# Side-chain changes in a minibinder against a Bacillota RNA-binding protein

The site on this RNA-binding protein from Bacillota poses a problem of mixed chemistry. Across a helix, a strand and neighbouring loops, hydrophobic side chains lie among charged residues and exposed backbone groups. A binder has to cover the nonpolar surface without leaving buried polar groups short of partners.

Target sequence, possibly a single domain of the protein: MLTNVQKRFLRKEAHDIDAIFQVGKGGVSPNLIKQVAEALEVRELIKISILQNCDEPKEEVAEMISSRSGSELVQIIGRTIILYKESRNKKQIQLP

Starting design, a 63-residue minibinder: SEFSEALRAFLENLDDKPLLTAWRNYNIAVGENDTADDSDPAVRAAREAFIRAYRAFRRRQQQ

Here is the predicted structure of the unmutated complex.
């Protein structure tokens, strides 16, 4: 579980990151979770955008993705979700 | 598979605009059509475009 200091650090680190996943009307699928988990192993910190055609509340989408991918929810801002997970193989981000 | 290789290359090279663009287009197609399945022509086309962007990326790495 991330501390408040760690979340603030990660939010700063994520400022210039582009979203690399989009969640649409299909919602949160097993295929999306597999790809998100793979991305977190490579990058540790990623952004996901929620398309306008997704009818699910953004808080539920964020919780589903973080829970099913085993990641920490760093932030929900607008229709953007920021996730963190320490890589097993290639640790990159040094948390405070 | 070549798609898995392409995804790995994209994740390792987020600053490559052609890969990023093709990946985003694939994800949008999946989200708009409620499937990652190649049964949808738009998803299939976007997936093929992403693989083509990966092949171009590999050629640039050889130069």
């Amino acid at each position: 579980m991330l501390t408040n200091v760690q979340k603030r650090f990660l939010r700063k680190e994520a400022h210039d990151i582009d979203a690399i996943f989009q969640v649409g009307k299909g919602g949160v699928s097993p295929n999306l979770i597999k790809q998100v988990a793979e991305a977190l192993e490579v990058r540790e910190l990623i952004k996901i955008s929620i398309l306008q055609n997704c009818d699910e509340p953004k808080e539920e989408v964020a919780e589903m993705i973080s829970s099913r991918s085993g990641s920490e929810l760093v932030q929900i801002i607008g229709r953007t979700i920021i996730l963190y997970k320490e890589s097993r193989n290639k640790k990159q981000i040094q948390l405070p | 598979s070549e798609f898995s290789e392409a995804l790995r290359a994209f994740l390792e090279n987020l600053d490559d605009k052609p890969l990023l663009t093709a990946w985003r287009n694939y994800n949008i197609a999946v989200g708009e059509n409620d499937t990652a399945d190649d049964s949808d022509p738009a998803v299939r086309a976007a997936r093929e475009a992403f693989i083509r962007a990966y092949r171009a990326f590999r050629r640039r790495q050889q130069q």

The binder met the site mainly through its first two helices. Each variant was made from the working design, the best one up to that point, and compared with it. All structures and binding outcomes were predicted by computation, and none was measured.

## 1. Trp23 to Ala and Arg24 to Glu

In binder helix 2, Trp23 lay against target Ile20, Phe21 and Gln35 and hydrogen-bonded to the Ile20 backbone. Binder Arg24 formed a salt bridge with target Asp18 and a hydrogen bond to the target's Ala19 backbone. Computed binding fell sharply, and the variant could not be placed reliably. Losing the indole and bringing a carboxylate near an aspartate could both have contributed.

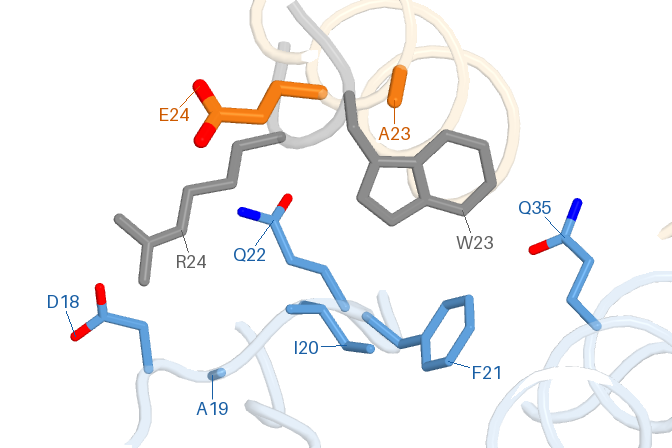
Trp23 to Ala and Arg24 to Glu (old side chains gray, new ones orange) beside target Asp18, Ile20, Phe21 and Gln35 (blue). The close-ups each come from a single predicted structure, whose polar contacts are dashed; the text goes by what most predictions agree on, which may be fewer bonds.

## 2. Leu14 to Glu and Gly31 to Ala

Binder loop residue Leu14 touched target Arg43, while Gly31 in helix 2 hydrogen-bonded through its backbone to target Lys25 and Asn53. The pair was expected to enhance affinity greatly and was carried forward. Glu14 added a salt bridge to target Arg43, and Ala31 added packing on target Gln22. Together these apparently outweighed losses that included the polar bonds of binder Arg24.

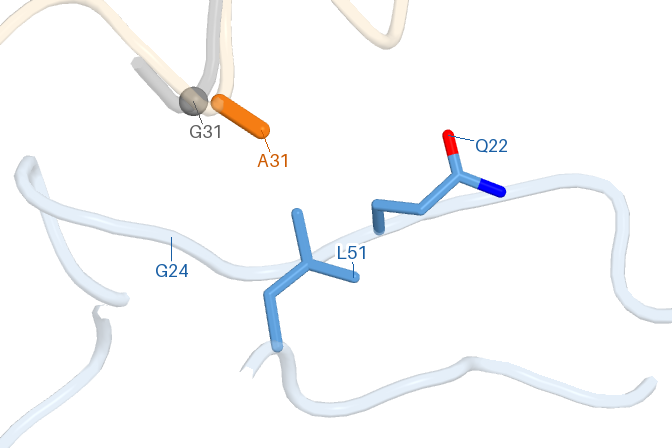
Gly31 to Ala beside target Gln22, Gly24 and Leu51.

## 3. Arg8 to Lys and Phe10 to Leu

In binder helix 1, Arg8 grazed target Glu38 and Val42, and Phe10 rested on target Ile20. Computed binding went down. Lys8 found no lasting partner, and Leu10 made a backbone hydrogen bond to target Arg43 but no longer covered the isoleucine. The ring may have suited that nonpolar surface better.

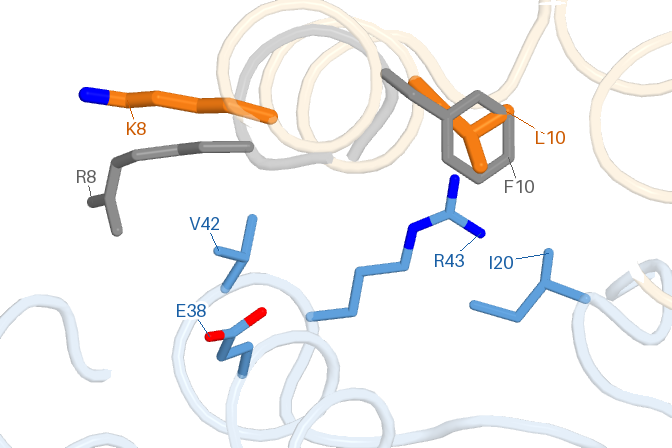
Arg8 to Lys and Phe10 to Leu with target Ile20, Glu38, Val42 and Arg43.

## 4. Trp23 to Tyr and Asn27 to Thr

Binder Trp23 engaged target Phe21 and the Ile20 backbone, while binder Asn27 skimmed target residues 20 to 22. Predicted affinity was essentially unchanged, so the working design stood. Tyr23 kept the aromatic packing and hydrogen-bonded to target Gln35, and Thr27 bonded to target Gln22. These bonds may have offset the one lost with the indole.

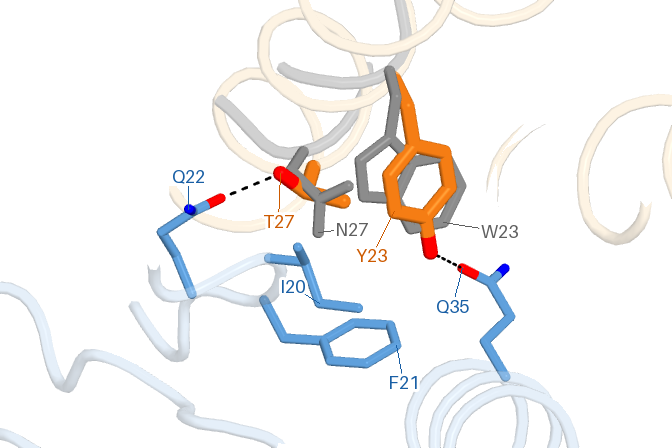
Trp23 to Tyr and Asn27 to Thr with target Phe21, Gln22 and Gln35.

## 5. Leu11 to Asp and Trp23 to Leu

Leu11 in binder helix 1 sat against target Glu38, Ala39, Val42 and Arg43, and binder Trp23 against target Phe21. The mutations were expected to reduce affinity severely. No dependable binding geometry emerged. A carboxylate on a partly nonpolar patch beside a glutamate was probably costly, as was removal of the indole.

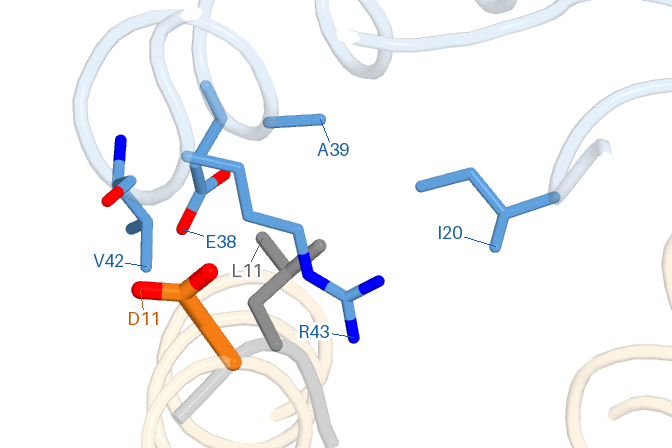
Leu11 to Asp, laid onto the earlier design's pose, near target Glu38, Ala39 and Val42.

## 6. Asn27 to Glu and Ala31 to Tyr

Binder Asn27 touched the target only lightly, whereas Ala31 packed on target Gln22 and made backbone hydrogen bonds to target Lys25 and Asn53. Computed binding dropped steeply, leaving the binder's position uncertain. Tyrosine may have been too large for so close an approach, although the new charge could also have mattered.

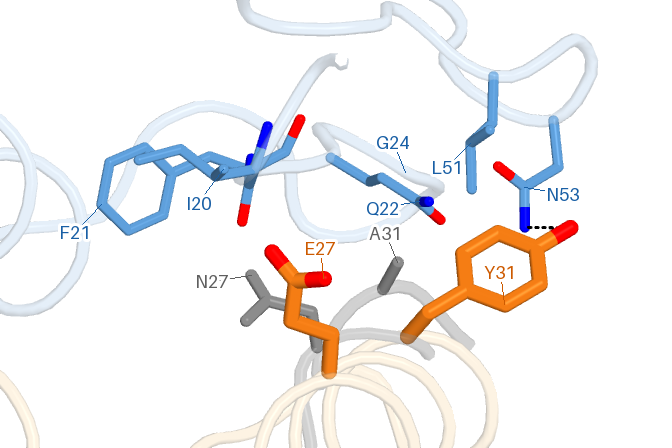
Asn27 to Glu and Ala31 to Tyr with target Gln22, Leu51 and Asn53.

## 7. Arg8 to Ile and Leu11 to Phe

Binder Arg8 lay at the fringe of the target helix against which Leu11 packed. A large loss of affinity was predicted. Ile8 made no stable contact, while Phe11 extended to target Ile20 and Phe21. Binder Ala31 lost both backbone hydrogen bonds, suggesting that the larger ring disturbed the seating of helix 2.

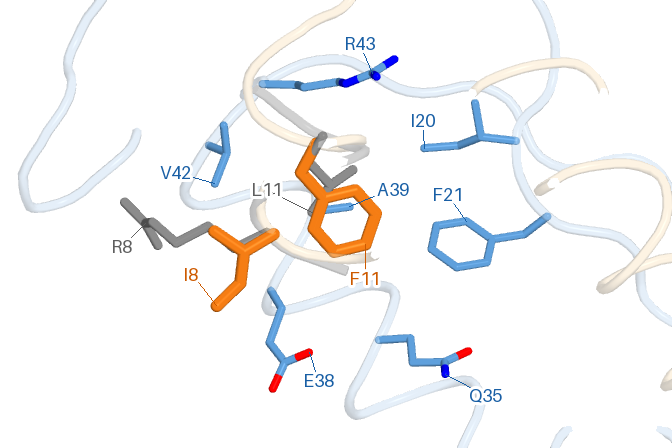
Arg8 to Ile and Leu11 to Phe with target Ile20, Phe21, Glu38 and Val42.

## 8. Leu11 to Ser and Asp34 to Trp

Binder Leu11 covered target Ala39 and Val42, and Asp34, in the loop after helix 2, leaned on target Lys25. Computed binding went far down, and no trustworthy complex was obtained. Serine was probably too small and polar to replace leucine, while tryptophan removed a negative charge near the lysine.

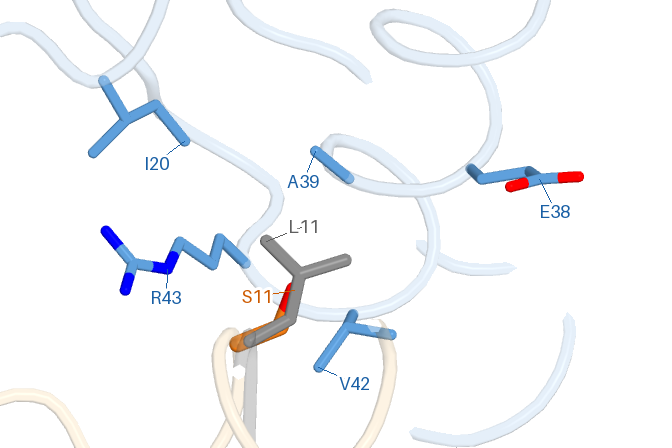
Leu11 to Ser facing target Glu38, Ala39, Val42 and Arg43.

## 9. Leu11 to Phe and Asn27 to His

Binder Leu11 packed on the target helix, and Asn27 sat loosely over the target strand. This combination was expected to reduce affinity strongly. His27 packed on target Phe21 and hydrogen-bonded to target Gln22, yet binder Ala31 again lost its backbone bonds. That loss in both Phe11 variants pointed to the phenylalanine, though neither tested it alone.

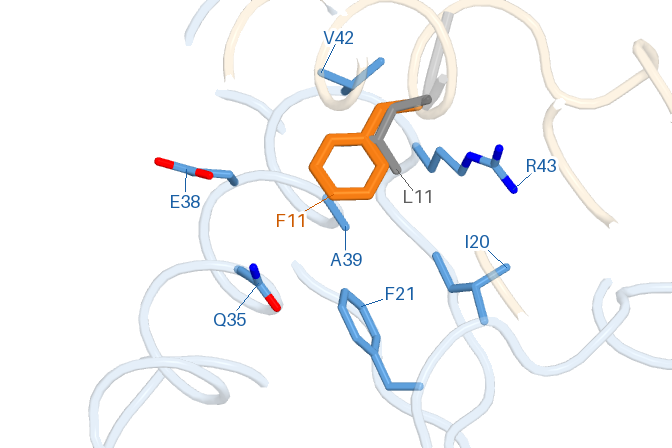
Leu11 to Phe among target Ile20, Phe21, Ala39 and Val42.

## 10. Glu14 to Leu and Trp23 to Ala

Binder Glu14 paired with target Arg43, and binder Trp23 met target Phe21 and the Ile20 backbone. Predicted affinity fell by a wide margin. Leu14 still touched the arginine but could not form a salt bridge, and Ala23 had no persistent contact. Either loss could have contributed.

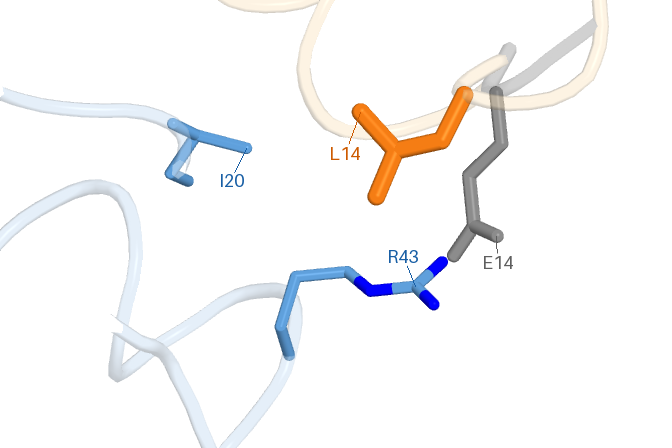
Glu14 to Leu near target Ile20 and Arg43.

## 11. Trp23 to Ala and Glu32 to Gln

Binder Trp23, the partner of target Ile20 and Phe21, was mutated along with Glu32, which brushed target Lys25 and Asn53 from the end of helix 2. Computed binding went down sharply. Gln32 stayed peripheral, whereas Ala23 lost the tryptophan's contacts, making the missing indole the likelier cause.

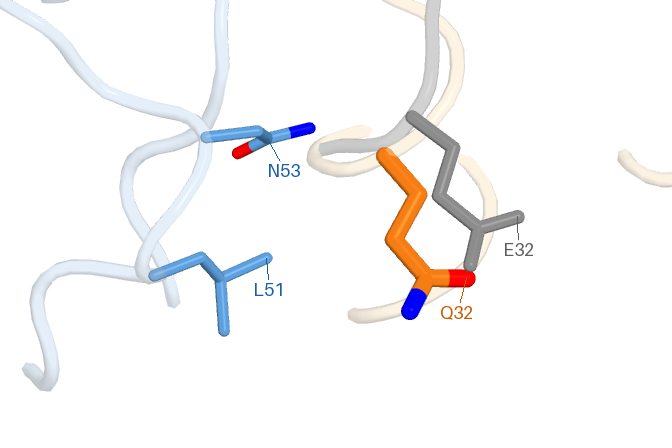
Glu32 to Gln near target Leu51 and Asn53.

## 12. Leu7 to Val and Arg8 to Glu

In binder helix 1, Leu7 lay on target Gln35 and Glu38, while Arg8 scarcely reached the target. Computed binding held about level, and the variant was set aside. Val7 only grazed target Glu38, Glu8 had no regular partner, and binder Ala31 lost its backbone bonds. New packing on target Asp18, Ile20 and Arg43 may have compensated.

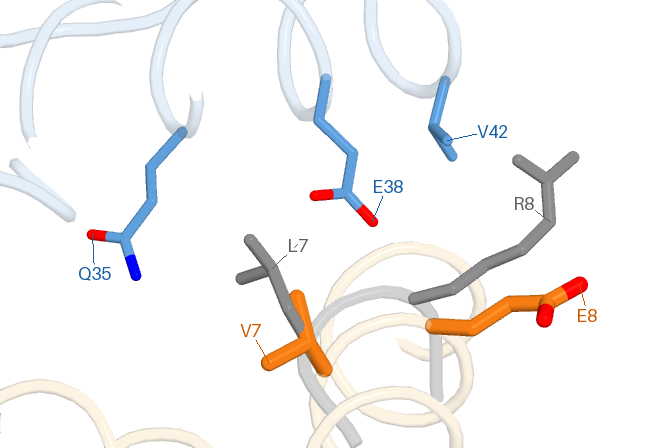
Leu7 to Val and Arg8 to Glu with target Gln35, Glu38 and Val42.

## 13. Leu11 to Met and Glu32 to Asp

Binder Leu11 contacted target Glu38, Ala39, Val42 and Arg43, while binder Glu32 was marginal to the interface. The variant was expected to reduce affinity. Met11 traded target Glu38 for Ile20, and Asp32 remained marginal. The flexible methionine may have preserved hydrophobic contact while fitting less well than branched leucine.

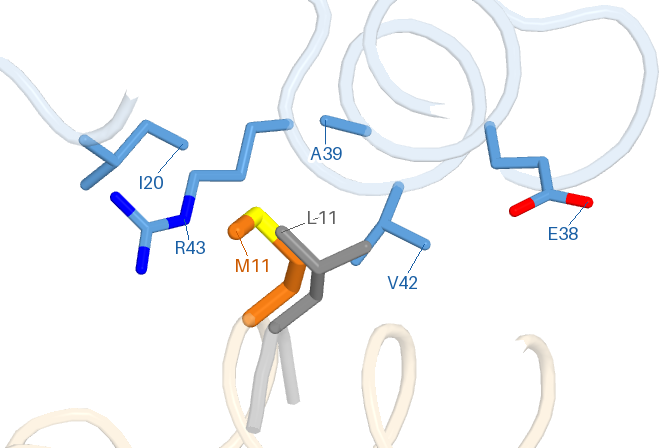
Leu11 to Met among target Ile20, Glu38, Ala39 and Val42.

## 14. Leu20 to Phe and Asn27 to Ser

In binder helix 2, Leu20 had no consistent target contact, and Asn27 only skimmed target Ile20, Phe21 and Gln22. Computed binding went up, and this variant became the working design. Phe20 reached target Asp18, and Ser27 hydrogen-bonded to the backbone of target Gln22. Binder Trp23 and Ile28 also gained packing, suggesting a closer fit, although Ala31 lost its bond to target Asn53.

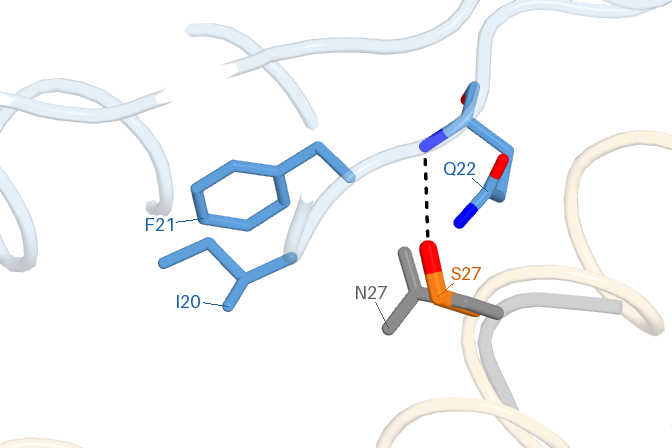
Asn27 to Ser beside target Ile20, Phe21 and Gln22.

## 15. Arg24 to Tyr and Ala31 to Leu

Binder Arg24 now hardly touched target Gln22, while binder Ala31 nestled against target Gln22, Val23 and Leu51 and bonded to the Lys25 backbone. Modelled affinity was much lower. Tyr24 remained peripheral, Leu31 kept only the contact with target Gln22, and binder Ser27 lost its hydrogen bond. The bulkier leucine probably held helix 2 away from the target backbone.

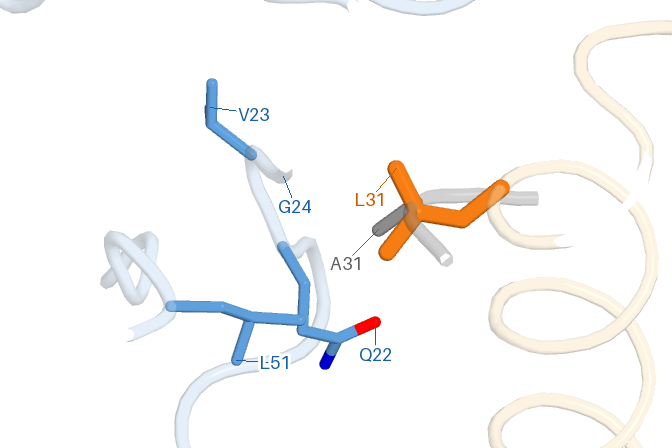
Ala31 to Leu against target Gln22, Val23, Gly24 and Leu51.

## 16. Leu7 to Phe and Asn33 to Ser

Binder Leu7 rested on target Glu38, and binder loop residue Asn33 lightly touched target Lys25. The mutations were expected to enhance affinity, and both entered the working design. Phe7 spanned target Phe21, Gln35 and Glu38, while Ser33 stayed at the margin. The broader ring plausibly helped, but so might a new salt bridge from binder Asp34 to target Lys25 and the restored bond from Ala31 to target Asn53.

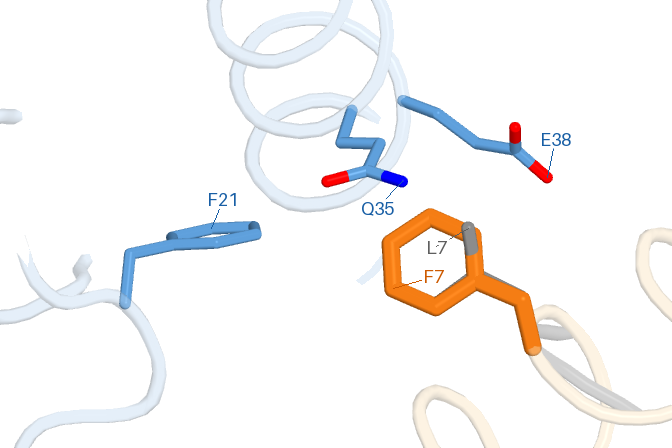
Leu7 to Phe with target Phe21, Gln35 and Glu38.

## 17. Phe3 to Leu and Glu12 to Val

In binder helix 1, Phe3 and Glu12 made glancing contact with target Gln35 and Val42, respectively. Computed binding barely moved, and the working design was retained. Leu3 had no stable contact and Val12 still only grazed the valine, consistent with both positions lying outside the core interface.

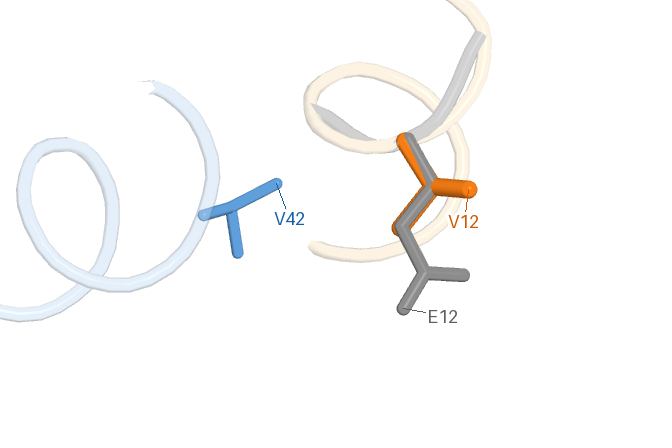
Glu12 to Val near target Val42.

## 18. Phe10 to Ser and Glu12 to Met

Binder Phe10 covered target Ile20 and bonded through its backbone to target Arg43, while binder Glu12 brushed target Val42. Predicted affinity declined. Ser10 kept the backbone bond but lost the packing, and Met12 remained peripheral. As with Leu10 earlier, loss of the ring's contact with the isoleucine was the likely cost.

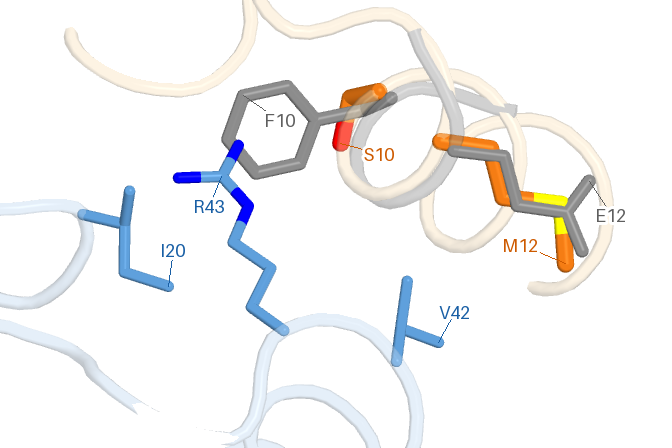
Phe10 to Ser and Glu12 to Met with target Ile20, Val42 and Arg43.

## 19. Ser27 to Phe and Ala31 to His

Binder Ser27 hydrogen-bonded to the backbone of target Gln22, and binder Ala31 packed on that residue while bonding to target Lys25 and Asn53. Computed binding fell steeply. The binder shifted, with Phe27 on target Ala19, Phe21, Gln22 and Ser49, and His31 on target Leu51. Both positions lost their hydrogen bonds, probably because the rings prevented a close approach.

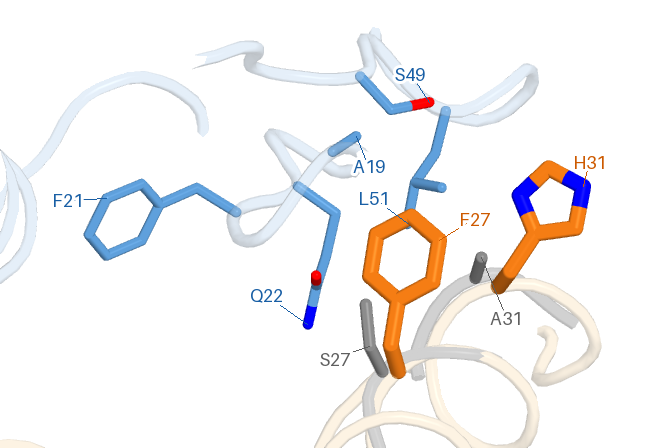
Ser27 to Phe and Ala31 to His, with the old binder laid onto the new pose, near target Phe21, Gln22, Ser49 and Leu51.

## The final design and what the target favors

Variant 16 was the best overall, with a confidently modelled interface and far better computed binding than the starting design. It carried Leu14 to Glu, Gly31 to Ala, Leu20 to Phe, Asn27 to Ser, Leu7 to Phe and Asn33 to Ser. These arrived in pairs, so their individual contributions remained unresolved.

Final sequence: SEFSEAFRAFLENEDDKPLFTAWRNYSIAVAESDTADDSDPAVRAAREAFIRAYRAFRRRQQQ

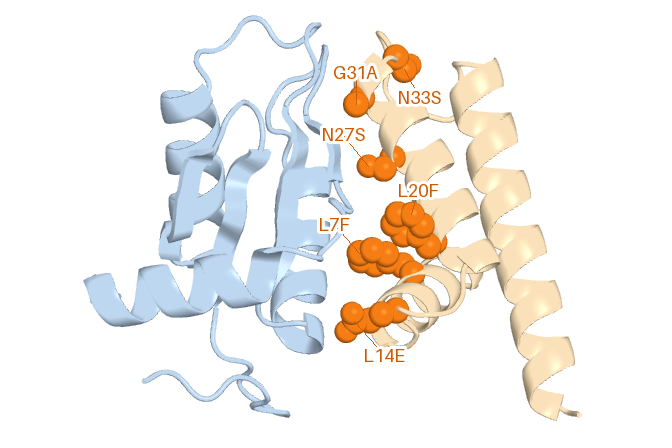
The final complex, with the target pale blue, the binder pale orange and side chains that differ from the start as orange spheres.

The predictions favored a hydrophobic centre made of binder Phe7, Phe10, Leu11 and Trp23, covering target Ile20, Phe21 and the adjacent helix. Leucine suited position 11 best. Position 23 appeared to need an aromatic side chain able to donate a hydrogen bond, with tyrosine tolerated alongside Thr27. Small residues, Ser27 and Ala31, were favored where helix 2 bonded to the target backbone. At the edges, binder Glu14 and Asp34 complemented target Arg43 and Lys25, and binder Phe20 covered target Asp18.

The predictions disfavored polar or aromatic residues at binder position 11, loss of the rings at 10 and 23, and bulky side chains at 31. Extra packing did not appear to pay when it came from crowding positions 11 or 31 and cost the backbone bond to target Lys25.